The surface this nanobody covered on the head-tail joining family protein was a patch of strands and adjoining loops, where hydrophobic side chains lay among acidic ones and backbone groups were open to hydrogen bonding. All structures and binding effects described here were computed, not measured.

Target sequence: MSFGKMTAFIDIVEKQLTTDDEGFSIEKDVVIASVRAYREGRHGSEKWANVAVFSTATELFRFRVIPNVTVTTDMKIICGDQEFEITSIENVKGRGMYLEALVQEVTSSG

Starting nanobody: DVQLQESGGGLVQAGGSLRLSCAASGSVYNLLIMGWWRQAPGKEREFVARIANNGDTILADSVKGRFTISIDSAENTLALQMNRLKPEDTAVYYCFAYLGGSYWGQGTQVTVSS

Folding the sequences together gives this model.
Amino acid sequence: MSFGKMTAFIDIVEKQLTTDDEGFSIEKDVVIASVRAYREGRHGSEKWANVAVFSTATELFRFRVIPNVTVTTDMKIICGDQEFEITSIENVKGRGMYLEALVQEVTSSG
Amino acid sequence: DVQLQESGGGLVQAGGSLRLSCAASGSVYNLLIMGWWRQAPGKEREFVARIANNGDTILADSVKGRFTISIDSAENTLALQMNRLKPEDTAVYYCFAYLGGSYWGQGTQVTVSS
């Protein structure tokens, strides 16, 4: 899986409903999968040439399809100390082995 | 917001062990990830280990089999057990937490002498 620039571990995060001690519904972020992903900036692939004109995405992550997990644009990606919102996600043609997520970094300093 | 306080750093001989701790305080309910990064002089900060709120752990290849990461959820205290330390493990170790934003501790120095 080491093609091109770099690979990194990413955490895929889903917001889930849960119940507090008093029985009220509350929302909680939960890591649902962790995978090694290829990561590239906006100028790194043909994909960017076709999308960059109309998208706020700044980076691309490519990773293998995760068994029993459907990755959606409502989810987030954490890579290192950076958080990303998923702008689009696409199953790369080639027998459905890979997903490409176009993402926009959320710049927050807590 | 979250405050992180590291402890446990110091000077140790090669082959020795240290245990780092990181206490998290503040608004910790939605704490998603806690972990450790390190930075040696003249090098970029590098990933060491992390534990996610689903219980999964990841360790860097360079420390697998020697380091163990754990969390005491009752005290919101992250620990890094470092065994069989090598001089190349010398660095400032930073506690890291993610909770709707990134939080970093001030760092604790680990020095491994040969």

Residues are numbered sequentially along each chain, not by an antibody scheme. Each round changed the parent sequence, meaning the best nanobody so far.

Round 1 made Y98F/G101Q in CDR3. Y98 lay against target I78 and E83 and hydrogen-bonded to the latter, while G101 had no stable contact. The takeaway: predicted binding held about steady. F98 kept the packing without the bond, suggesting that the hydroxyl was dispensable. Binder N30 also lost contact with target K28.

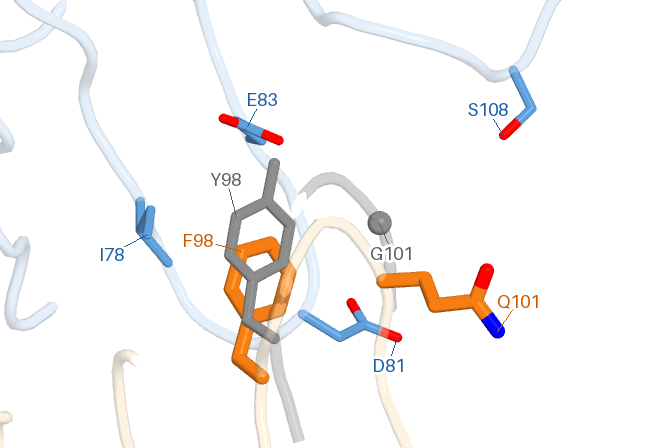
Y98F/G101Q near target I78, D81 and E83, with old side chains gray, new ones orange and target residues blue. In every panel, a dashed line is a polar contact in that particular model; only those that persist from model to model count as bonds in the text.

Round 2 tried R50K/S102Y. In CDR2, R50 formed a salt bridge with target D11 and a hydrogen bond with target S34; in CDR3, S102 bonded to the backbone of target D81. Predicted affinity worsened. No reliable pose emerged, though lysine may have been unable to span both partners as arginine did.

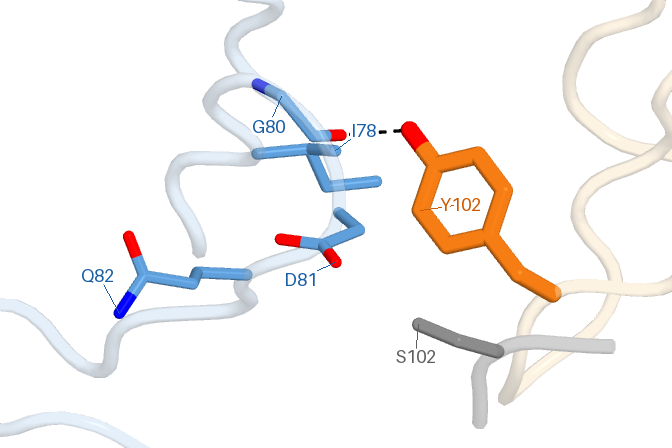
S102Y near target G80, D81 and Q82.

Round 3 paired L32V/S102K. CDR1's L32 touched target V13, D29, V30 and V31, and S102 had its backbone bond. Relative to the parent sequence, the modelled interaction was stronger, and both changes were kept. V32 touched only target D29, while K102 preserved the bond. A positive charge plausibly suited this acidic area, but neither change was tested alone.

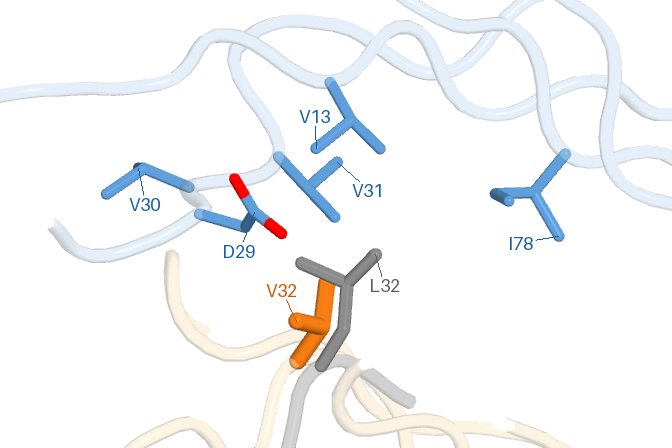
L32V among target V13, D29, V30 and V31.

Round 4 introduced M34I/Y98L. CDR1's M34 had no stable contact, while Y98 met target I78 and E83. Predicted binding improved, and the pair was carried forward. I34 stayed off the target, and L98 kept both packing partners without the hydrogen bond, so an aliphatic group apparently sufficed. Elsewhere, binder Y29 gained packing against target K28, N30 lost a bond to target D29's backbone, and I33 left target D11.

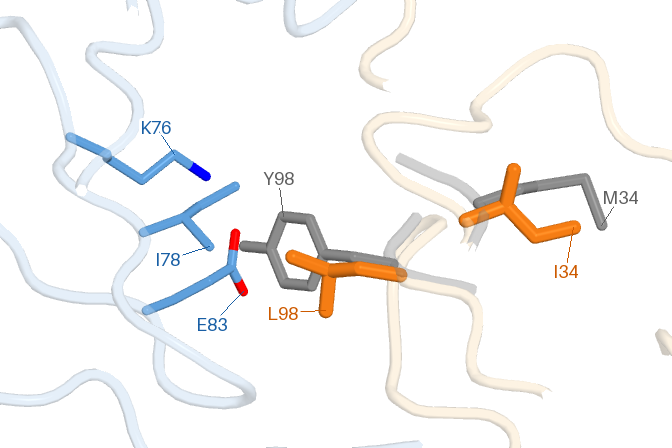
M34I/Y98L with target K76, I78 and E83.

Round 5 combined Y29L/I58S/L98N. CDR1's Y29 rested on target I26 and K28, CDR2's I58 on target F9, and L98 on target I78 and E83. Computed affinity fell sharply. The binder could not be placed reliably; polar residues at the hydrophobic contacts of 58 and 98 were a likely cause.

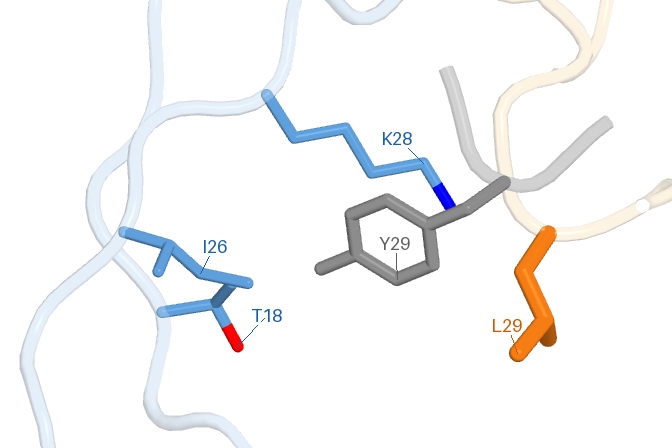
Y29L, laid onto the parent's pose, near target I26 and K28.

Round 6 made Y29H/N53H. Y29 lay on target I26 and K28, and CDR2's N53 hydrogen-bonded to the backbone of target D29 and V31. Against the parent, the predicted interaction was far weaker. H29 only grazed target K28. H53 packed against target V30 and V31 but kept only the V31 bond, and neighboring binder N54 lost its hold on that residue. The bulkier ring may have displaced the loop.

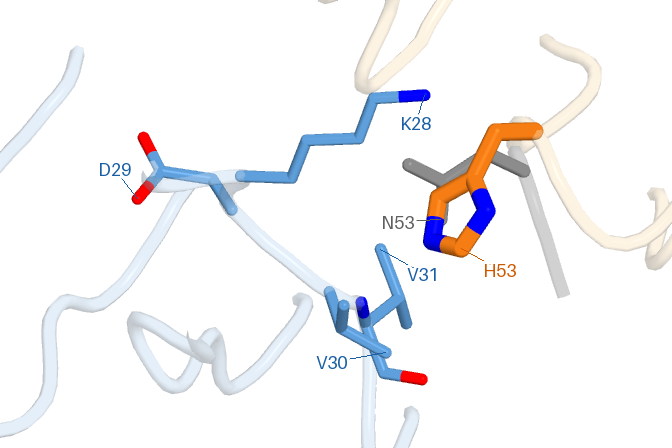
N53H beside target D29, V30 and V31.

Round 7 tested R50P/F96Y. R50 linked target D11 and S34, and CDR3's F96 leaned on target D81. The takeaway: predicted binding deteriorated greatly. There was no dependable pose to inspect, but proline cannot form a salt bridge and may also have distorted the binder's backbone.

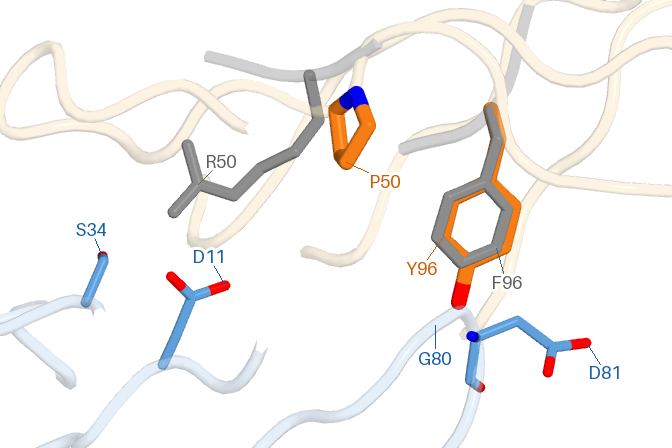
R50P/F96Y, laid onto the parent's pose, with target D11, S34 and D81.

Round 8 brought V32Y/N53Q/F96H. In this parent V32 touched target I78, N53 held the target backbone, and F96 met target D81. Modelled affinity dropped steeply. The new contacts were uncertain. Glutamine's extra carbon could have misplaced the amide, although crowding at 32 or polarity at 96 might also have mattered.

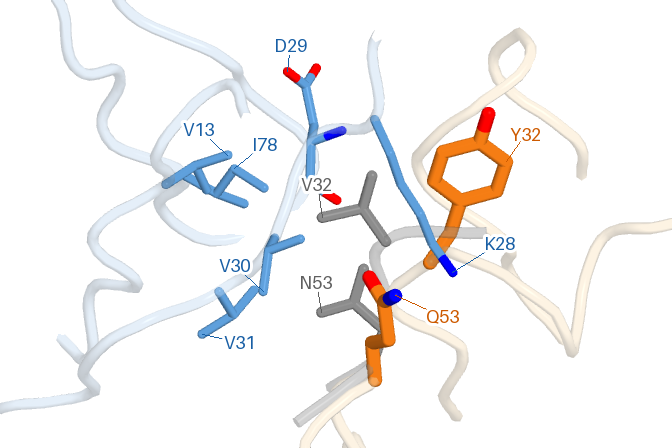
V32Y/N53Q, laid onto the parent's pose, near target D29, V31 and I78.

Round 9 made Y29A/A52D/N54G. Y29 touched target I26 and K28. In CDR2, A52 and N54 both sat against target V31, and N54 also bonded to its backbone. Compared with the parent, the computed interaction was much weaker. No trustworthy pose resulted, perhaps because two contacting side chains were stripped away while a charge was placed beside a valine.

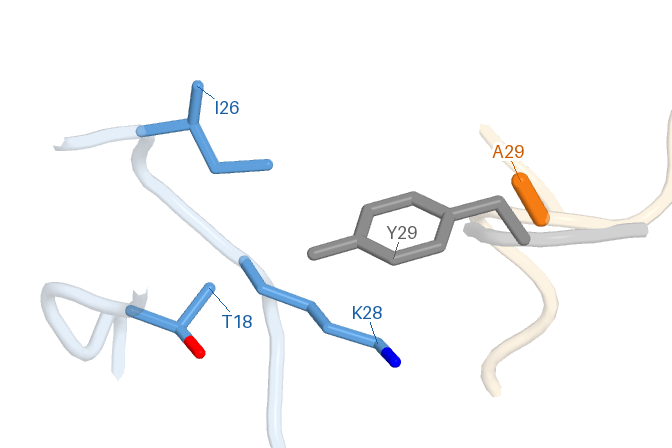
Y29A near target T18, I26 and K28.

Round 10 tried V32L/L59Y. V32 contacted target I78, and CDR2's L59 merely brushed target F9. Predicted binding held roughly steady, so the parent stayed. L32 reached target V13, D29 and I78, while Y59 remained peripheral. That leucine could return without evident cost hinted that S102K had mattered more in round 3.

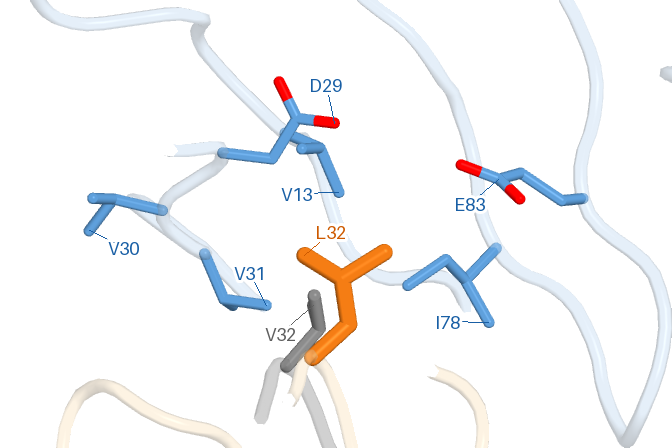
V32L among target V13, D29 and I78.

Round 11 altered CDR2 with N53L/D56Q/I58W. N53 made its two backbone bonds, D56 skimmed target S34, and I58 rested on target F9. Expected affinity worsened greatly. The pose was unresolved, but leucine's side chain cannot hydrogen-bond, and tryptophan may have been too large for its site.

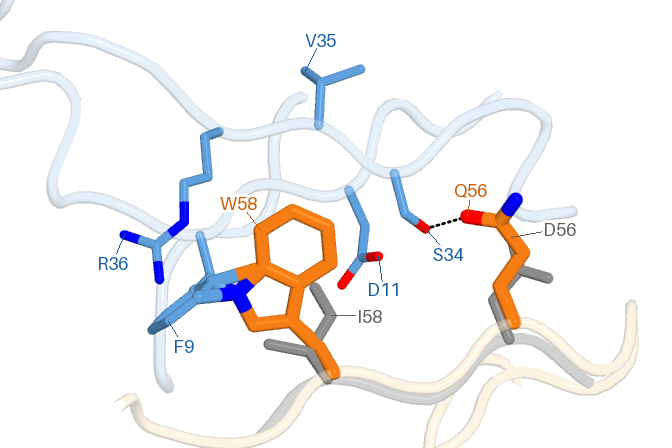
D56Q/I58W near target F9, S34 and R36.

Round 12 paired N54D/G101R. N54 touched target V31 and bonded to its backbone, whereas G101 had no steady partner. Relative to the parent sequence, the predicted interaction was far weaker. D54 kept the packing but lost the bond, and R101 found no lasting contact. A likely reason is that aspartate lacks asparagine's donor group for a backbone carbonyl.

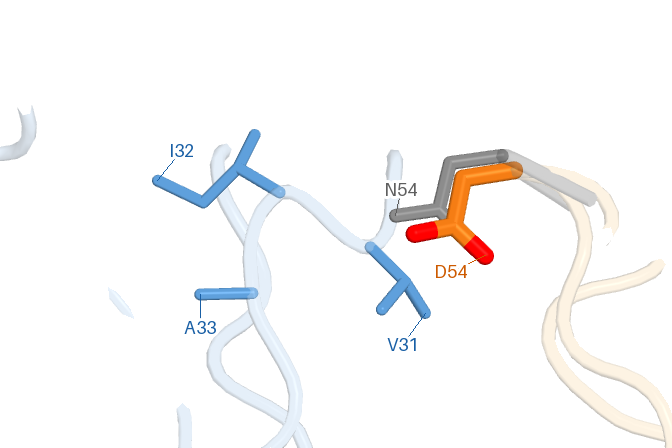
N54D beside target V31, I32 and A33.

Round 13 tested N54F/L59W, replacing the amide that held target V31 and the leucine that brushed target F9. The takeaway: modelled binding deteriorated severely. F54 lay against target V30 instead, without the backbone bond, and W59 hardly engaged. Aromatic packing apparently could not replace the amide's contacts.

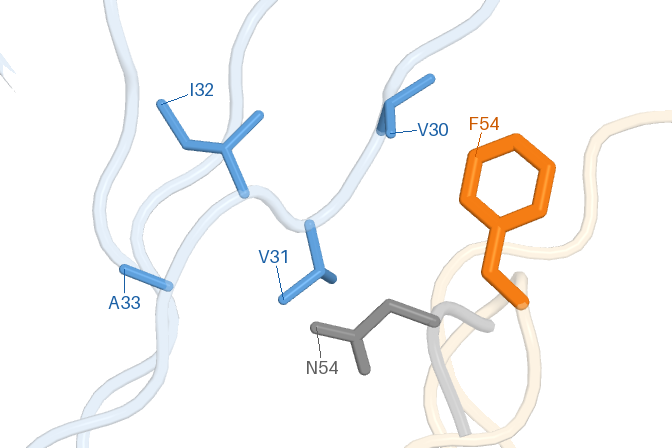
N54F near target V30, V31 and I32.

Round 14 combined V32L/D56N/T57I. V32 met target I78, D56 grazed target S34, and CDR2's T57 had no stable contact. Computed affinity was about the same, and the parent was retained. L32 added target V13 and D29, N56 hydrogen-bonded to target S34, and I57 stayed unengaged. The extra contacts did not explain the flat result.

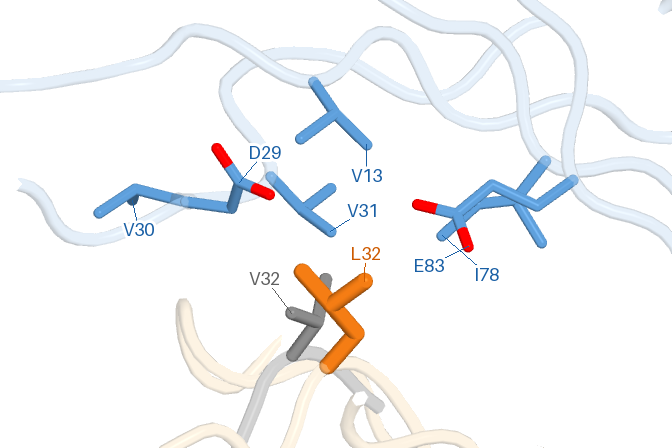
V32L with target V13, D29 and I78.

Round 15 made V32A/N53E/L98V. V32 and L98 both touched target I78, L98 also met target E83, and N53 held the target backbone. Next to the parent, the modelled interaction was much weaker. No reliable placement was found. Glutamate cannot donate asparagine's bonds and may have been repelled by target D29, while the two smaller residues offered less packing.

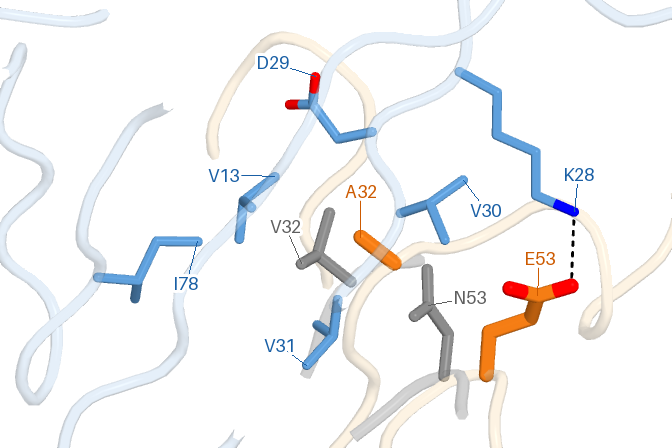
V32A/N53E near target D29, V31 and I78.

Round 16 tried N30D/N54Y. CDR1's N30 lightly touched target E27, and N54 held target V31. Predicted binding deteriorated sharply. Neither new residue kept a stable contact. Binder K102 gained packing on target D81, but Y29 left target I26 and N53 lost its bond to target D29, suggesting that the disturbance spread to neighbors.

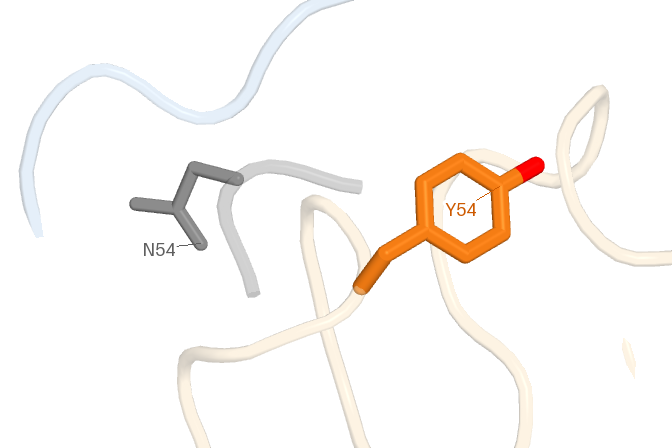
N54Y, with the old binder laid onto the new pose and no target residue close enough to draw.

Round 17 introduced Y29L/D56S/L98I. Y29 rested on target I26 and K28, D56 skimmed target S34, and L98 lay on target I78 and E83. Predicted affinity improved, and all three changes were kept. L29 and S56 only grazed target K28 and S34, respectively, while I98 retained both partners. Binder V32 gained contact with target D29, and K102 traded its backbone bond for packing and a salt bridge with target D81. Isoleucine may have shifted CDR3 toward that pairing, but no single change could be credited.

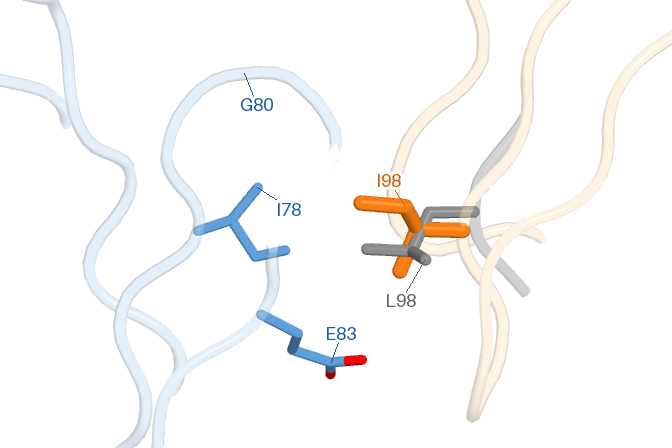
L98I beside target I78, G80 and E83.

The best design carried Y29L/L32V/M34I/D56S/Y98I/S102K. It had a confidently modelled interface and was predicted to bind far better than the starting nanobody.

Final sequence: DVQLQESGGGLVQAGGSLRLSCAASGSVLNLVIIGWWRQAPGKEREFVARIANNGSTILADSVKGRFTISIDSAENTLALQMNRLKPEDTAVYYCFAILGGKYWGQGTQVTVSS

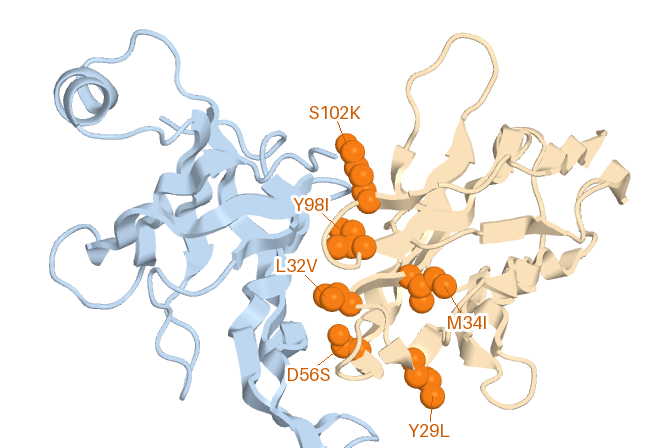
The final complex, with the target pale blue, the binder pale orange and side chains that differ from the start as orange spheres.

Against this target, the predictions favored asparagines at binder positions 53 and 54 to hydrogen-bond with the backbone of target D29 and V31, and arginine at 50 for target D11 and S34. Every variant replacing one of these fared worse, though always alongside other changes. They also favored an aliphatic residue such as isoleucine at 98 against target I78 and E83, and lysine at 102 beside target D81.

The supporting packing came from binder A52 on target V31, I58 on target F9, I33 on target I78, and W37, F96 and W104 around target D81. Position 32 accepted valine or leucine, and 56 accepted several small polar residues. The predictions argued against combinations that sacrificed the CDR2 hydrogen bonds for bulk or negative charge, or that put polar side chains into the hydrophobic contacts at 52, 58 and 98.